Fitting a nanobody to a MerR family regulator

A protein surface that mixes charged and oily groups poses two problems for a binder: the oily groups need a cover, while any charge taken out of water needs a new partner. The site on this target, a MerR family DNA-binding transcriptional regulator from Cytophagales, presented such a mixture across its helices and loops.

Target sequence: MVKEDNDIEKKYYSIGEVAQIFDVAPSLIRFWESHFEVIKPRKTKNGTRQYTKEDIDNLNTIYFLVKKKGYTLQGAKEVLQKKQQIADNTVQIINTLEKVKAFLEELKSKLK

Starting nanobody: QVQLQESGGGLVQAGGSLRLSCAASERISSSYSMGWFRQGPGKEREFAAAISWLVGMTYYADSVKGRFTISRDNDKNTVYLQMNSLKPDDTAVYYCAALNSSDAKAARRPSKYNYWGQGTQVTVSS

All structures and outcomes described here were predicted computationally, and none was checked by experiment. Residues are numbered sequentially along each chain, without an antibody numbering scheme. Mutations were always in the binder, whose binding loops are CDR1, CDR2 and CDR3, and each round was compared with the parent sequence, the best design up to that point.

Round 1 combined R27L in CDR1 with Y115M in CDR3, for a large predicted loss. R27 had grazed target D7 and E9, and Y115 had rested against target M1; the variant could not be placed reliably. Removing a positive charge near acidic residues may have mattered, but the mutations were not separated.

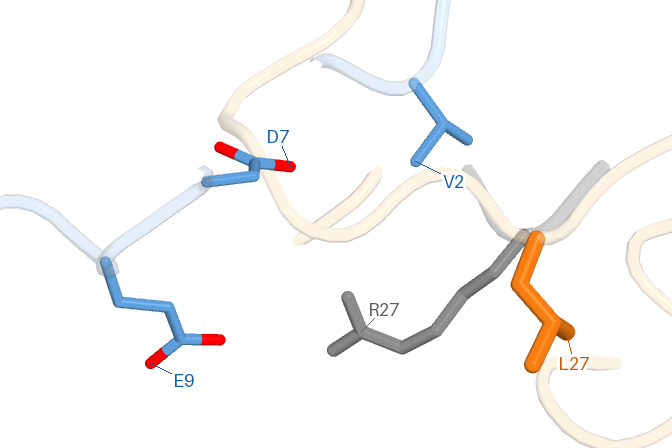
R27L overlaid on the parent's pose near target V2, D7 and E9, with the old side chain gray, the new one orange and target residues blue. Only one of the repeated predictions is pictured each time, with dashes for its possible hydrogen bonds; the text goes by what most predictions agree on, which may be fewer bonds.

Round 2, E26H in CDR1, made no appreciable predicted difference and was not kept. Histidine, like glutamate, only brushed target M1, and a new contact between binder V2 and target V2 brought no evident benefit.

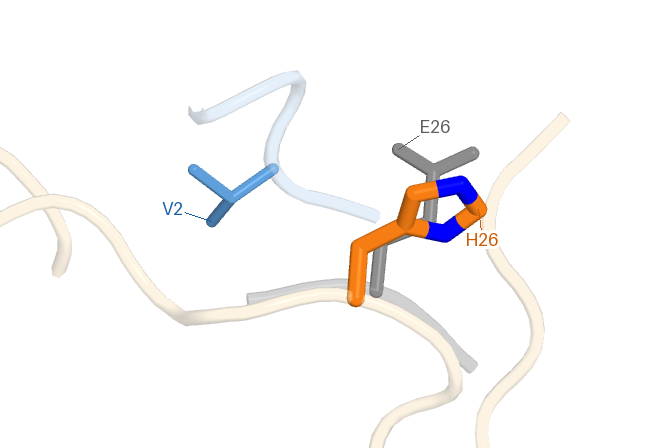
E26H beside target V2.

Round 3 paired E26P with S102G in CDR3, giving a predicted gain and a new parent sequence. Proline lay against target E4, D5 and N6, and binder S30 added a backbone hydrogen bond to target E9. Glycine gave up most of serine's contact with target I21. The new CDR1 contacts may have outweighed that cost, though neither mutation was tried alone.

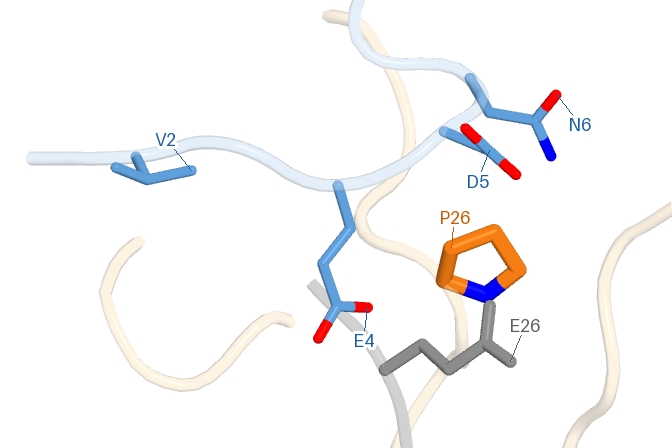
E26P with target V2, E4, D5 and N6.

In round 4, S29V in CDR1 was expected to hurt badly. Serine had skimmed target D7, I8 and E9, and with valine no dependable binding arrangement emerged. Those faint contacts did not explain so large an effect.

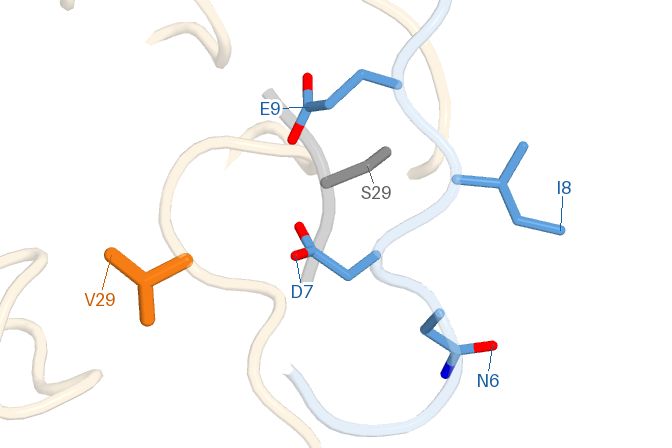
S29V superimposed on the parent's pose near target N6, D7, I8 and E9.

Round 5 tried D103A in CDR3, and the predicted loss was large. Aspartate had leaned on target Q20, whereas the alanine variant had no clear placement. Aspartate may have supported the loop's shape in this particular parent sequence.

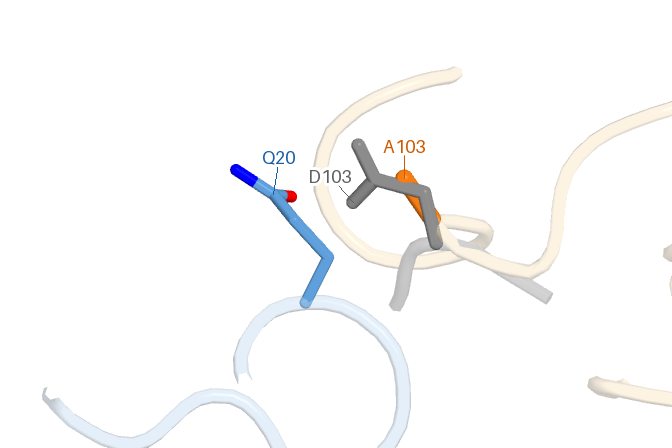
D103A beside target Q20.

Round 6 brought together S29V, S33T and G102S, at a heavy predicted loss. Binder positions 29 and 102 had touched the target only lightly, and S33, in CDR1, had no lasting contact. With no trustworthy complex for the variant, the blame could not be apportioned.

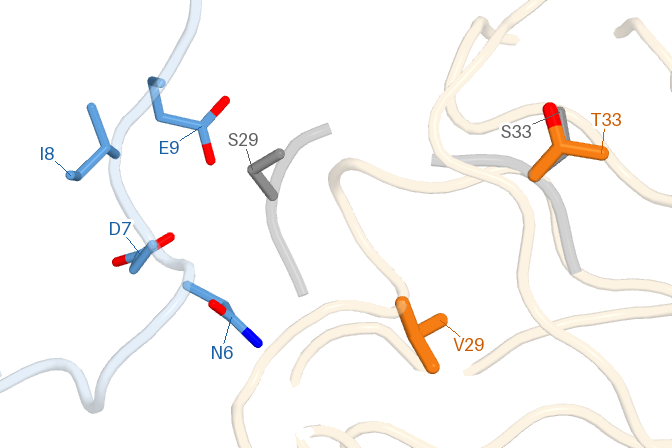
S29V and S33T overlaid on the parent's pose, with target N6 through E9.

Round 7 took S33T alone, which was also expected to hurt greatly. An added methyl group at a position without steady target contact was enough to leave the binding mode unresolved. Threonine's branch may have disturbed the nanobody's own packing, and this could have sufficed for the previous result.

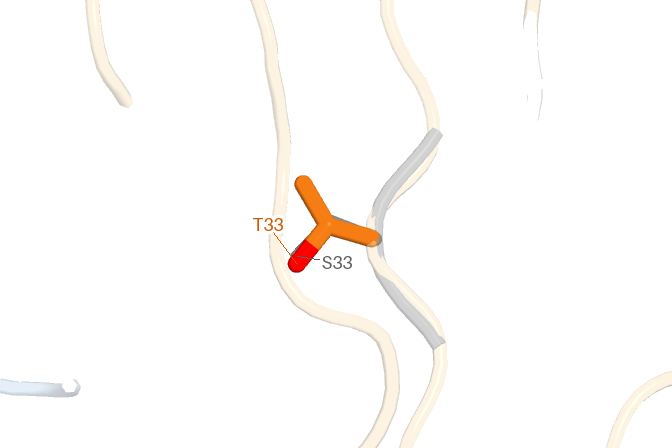
S33T on the parent's pose, with no target residue near enough to draw.

Round 8, L54D in CDR2, produced a large predicted loss. Leucine had nestled against target Y13, K53 and I56, and the aspartate variant found no convincing fit. A carboxylate is costly to strip of water, and the nearby lysine apparently could not compensate for the lost nonpolar packing.

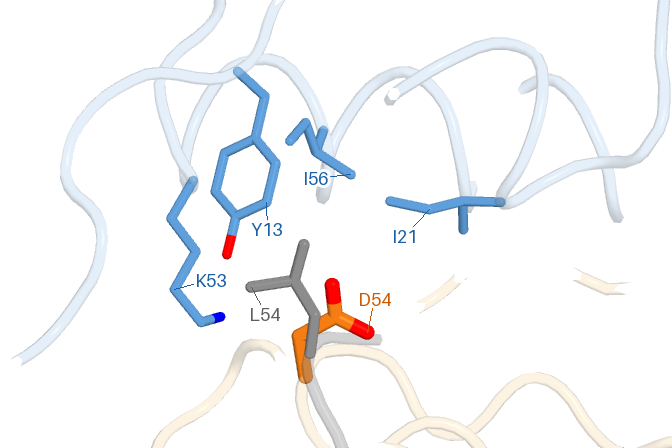
L54D on the parent's pose among target Y13, I21, K53 and I56.

With S29D, round 9 brought a steep predicted loss. Serine's light touch on target D7, I8 and E9 gave way to an uncertain placement. Repulsion from the two acidic residues was plausible, although uncharged valine had also fared badly in this parent sequence, so the loop may simply have lacked room.

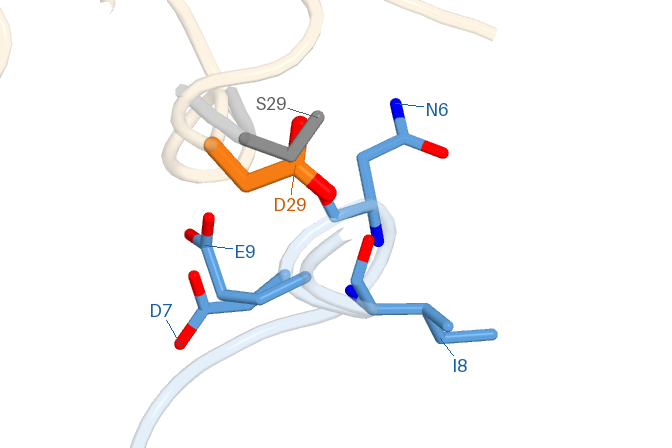
S29D on the parent's pose beside target N6, D7, I8 and E9.

Round 10 tested L54Y, and the predicted loss was again severe, with no reliable complex. Tyrosine offers plenty of nonpolar surface, but its rigid ring probably could not fit where leucine had met target Y13, K53 and I56. Shape seemed to matter here as well as polarity.

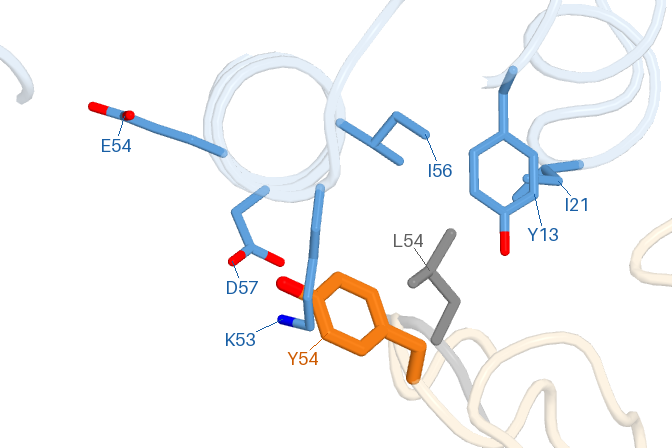
L54Y on the parent's pose near target Y13, I21, K53, E54, I56 and D57.

Round 11 combined P26H and S29V with the CDR2 mutation W53L; together they were expected to help, and all were carried forward. Histidine lost proline's target contacts, and binder V55 left target I56, but V29 now pressed against target N6 and E9. Neither residue at binder position 53 made steady contact. Since S29V alone had been a large predicted loss, one or both companions probably changed how the loops accommodated valine.

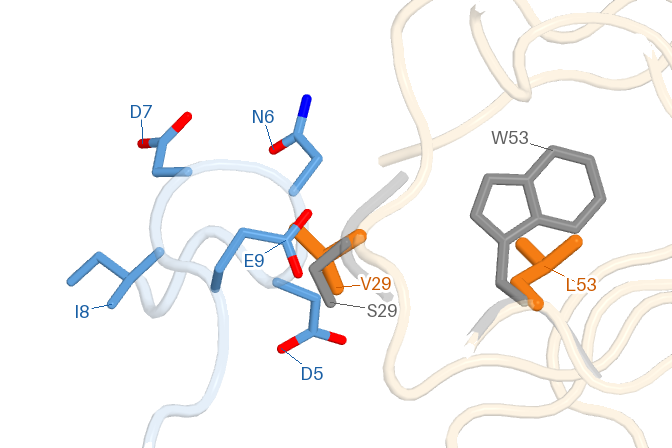
S29V and W53L with target D5 through E9.

In round 12, S30Y in CDR1 was expected to hurt severely. Serine had hydrogen bonded to target E9 through both its backbone and its side chain, while the tyrosine variant could not be positioned with confidence. Tyrosine also carries a hydroxyl, but probably held it too far out to preserve that close pairing.

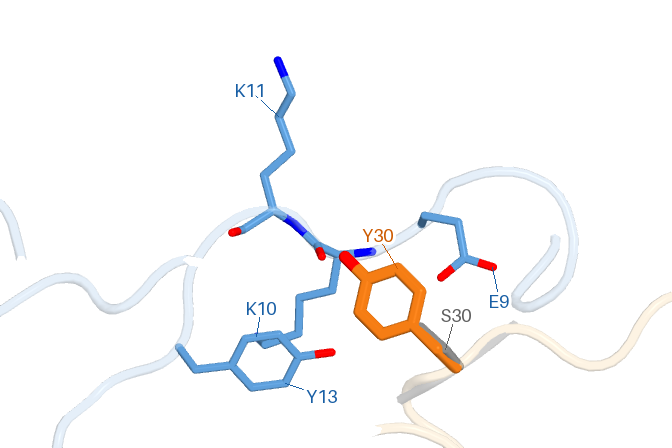
S30Y on the parent's pose near target E9, K10, K11 and Y13.

Round 13 introduced S52G, G102P and K105R, for a large predicted loss. Binder S52, in CDR2, had grazed target I21, G102 had brushed target Q20 and I21, and K105, in CDR3, had formed a salt bridge with target D23. The variant had no settled arrangement. Glycine loosens a backbone, proline restricts it, and arginine changes the geometry of a positive charge; any of these could have contributed.

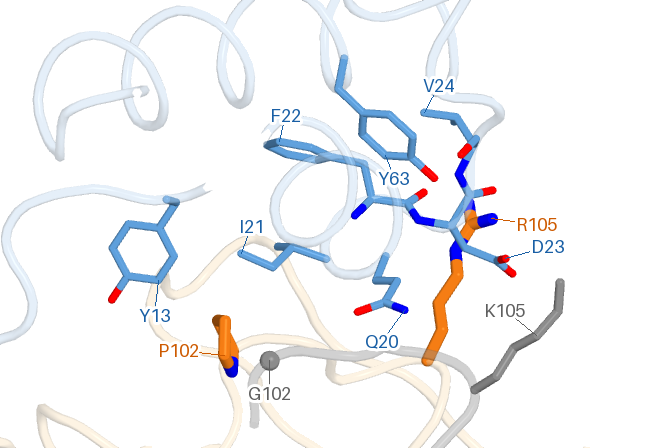
G102P and K105R on the parent's pose, with target residues including Q20, I21, F22 and D23.

Round 14, combining V29S, G102S and D103A, was predicted to be roughly neutral, and the parent sequence stayed. Position 29 traded its packing on target N6 and E9 for faint contacts, while binder S102, L54 and V55 all settled against target I21. These changes may have offset each other. Alanine still met target Q20, so aspartate at binder position 103 appeared dispensable in this setting, unlike in round 5.

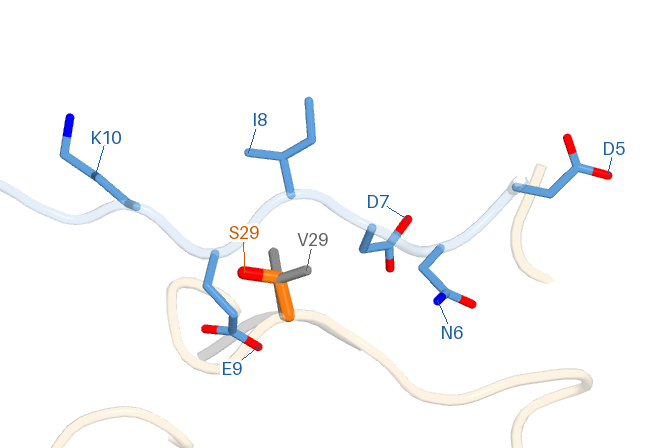
V29S alongside target D5 through K10.

S52D, V55E and Y115F made up round 15 and were expected to hurt greatly. Binder S52 had skimmed target I21, V55 in CDR2 had both rested on target N60 and made a backbone hydrogen bond to it, and Y115 had no lasting contact. No credible complex emerged. Two new negative charges near target I21 and F22 were a plausible cause, though none of the mutations was isolated.

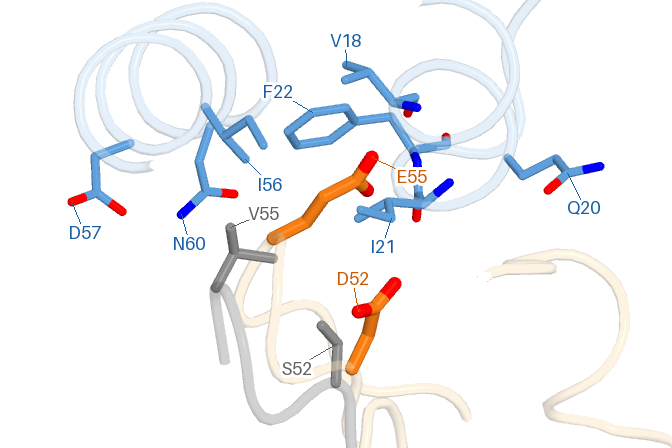
V55E and S52D on the parent's pose, with target residues including I21, F22, D57 and N60.

Round 16 paired V55Y with A104Y in CDR3, and a large predicted loss followed. Valine had sat against target N60, and alanine had shared a backbone-to-backbone hydrogen bond with target Q20; the variant's placement was unclear. Backbone hydrogen bonds require a close approach, which either bulky ring could have obstructed.

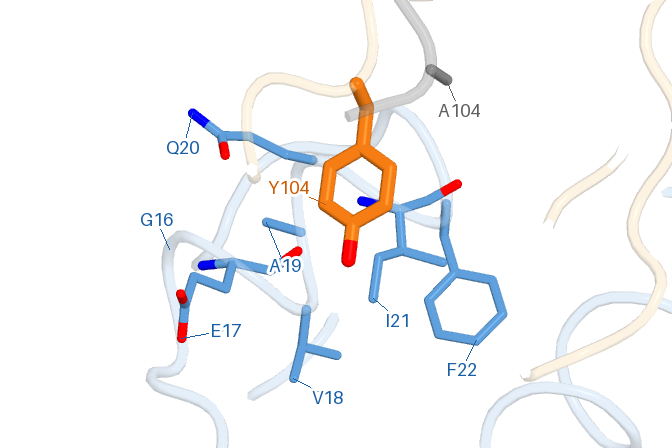
A104Y on the parent's pose beside target G16 through F22.

In round 17, V29L was expected neither to help nor to hurt, and valine was retained. Leucine lay against target D7, I8 and E9, where valine had met N6 and E9. In this parent sequence the position apparently accepted either nonpolar side chain, with no reward for extra length.

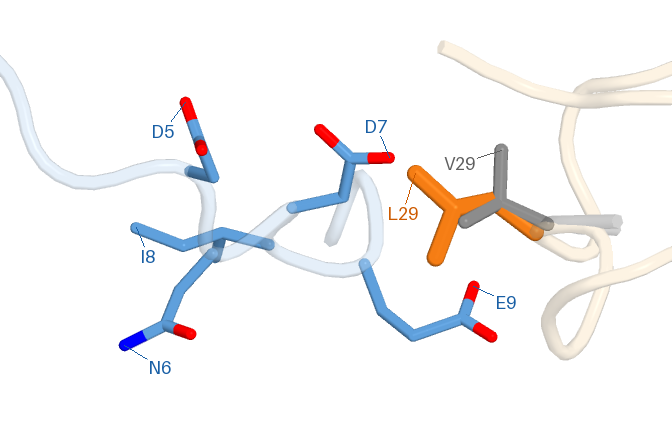
V29L with target D5 through E9.

Round 18 tried G102H, which gave a large predicted loss. Histidine packed against target Y13 and I21, where glycine had made only glancing contact, and binder V55 regained target I56. The added contacts did not explain the outcome. Partly burying a polar ring may have cost more than the packing returned.

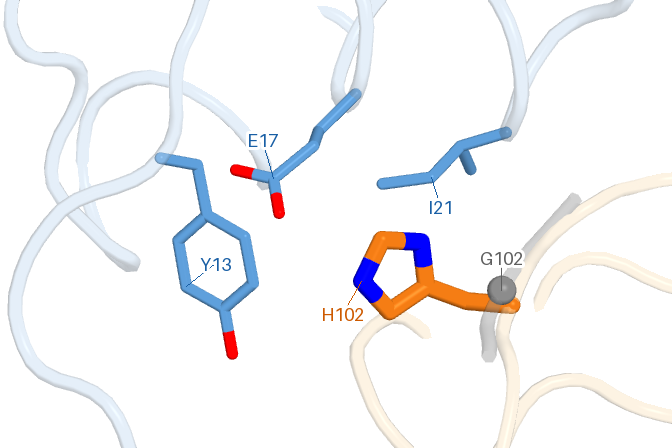
G102H near target Y13, E17 and I21.

Round 19 tried G102S, a predicted gain that was carried forward. Serine rested on target I21, which glycine had only brushed. Binder L54 and V55 closed onto the same isoleucine, and binder R27 formed a salt bridge with target E9. Serine probably supplied some packing and backbone restraint without histidine's bulk, a benefit that the accompanying mutations may have masked in rounds 6 and 14.

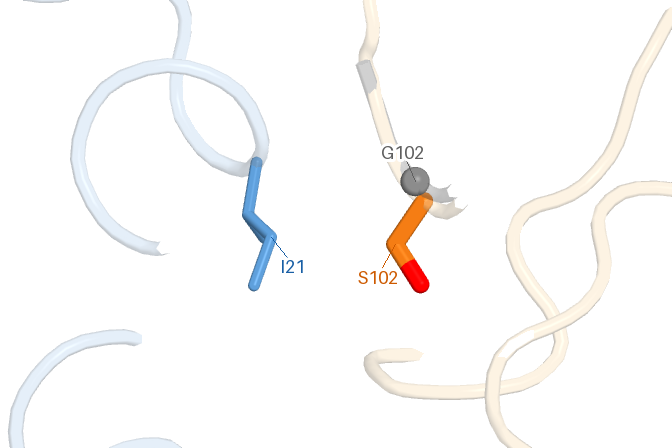
G102S beside target I21.

This was the best design overall, with a large predicted gain over the start and a moderately confident modelled interface. It differed from the starting nanobody by E26H, S29V and W53L, position 102 having returned to serine.

Final nanobody: QVQLQESGGGLVQAGGSLRLSCAASHRIVSSYSMGWFRQGPGKEREFAAAISLLVGMTYYADSVKGRFTISRDNDKNTVYLQMNSLKPDDTAVYYCAALNSSDAKAARRPSKYNYWGQGTQVTVSS

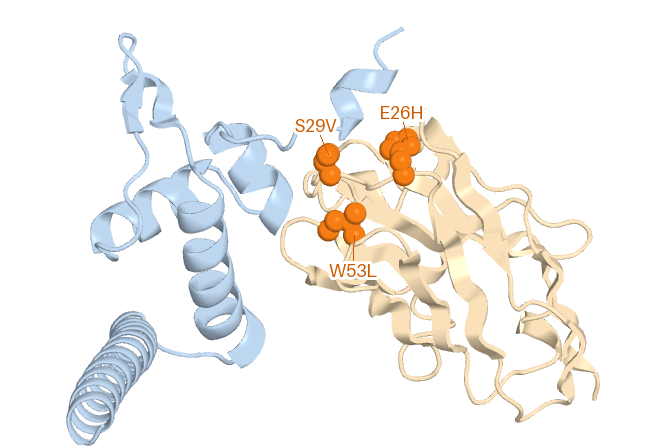
The final complex, with the target pale blue, the binder pale orange and the side chains that differ from the start as orange spheres.

Taken together, the predictions favored a nonpolar CDR2 over the target's helices: binder L54 against target Y13, I21, K53 and I56, V55 against I21, F22 and N60, and M57 against F22 and Y63. Beside this patch, they favored a small serine at binder position 102 on target I21 over glycine or histidine. Polar contacts completed the interface, with binder S30 and R27 holding target E9, the A104 backbone meeting target Q20, and K105 pairing with target D23; of these, only S30 was probed alone. Valine or leucine suited binder position 29, but valine did so only alongside H26 and L53, the sole setting in which leucine was tried.

The predictions disfavored an acid or an aromatic ring at binder position 54, a bulky replacement for S30, threonine at 33 and, in the parent sequence where it was tried, aspartate at 29. Less directly, the combined mutations argued against acids at 52 and 55 and large rings at 55 and 104. Overall, the predictions favored compact nonpolar side chains over the oily patch, with hydrogen bond donors and positive charges facing the acidic loop residues.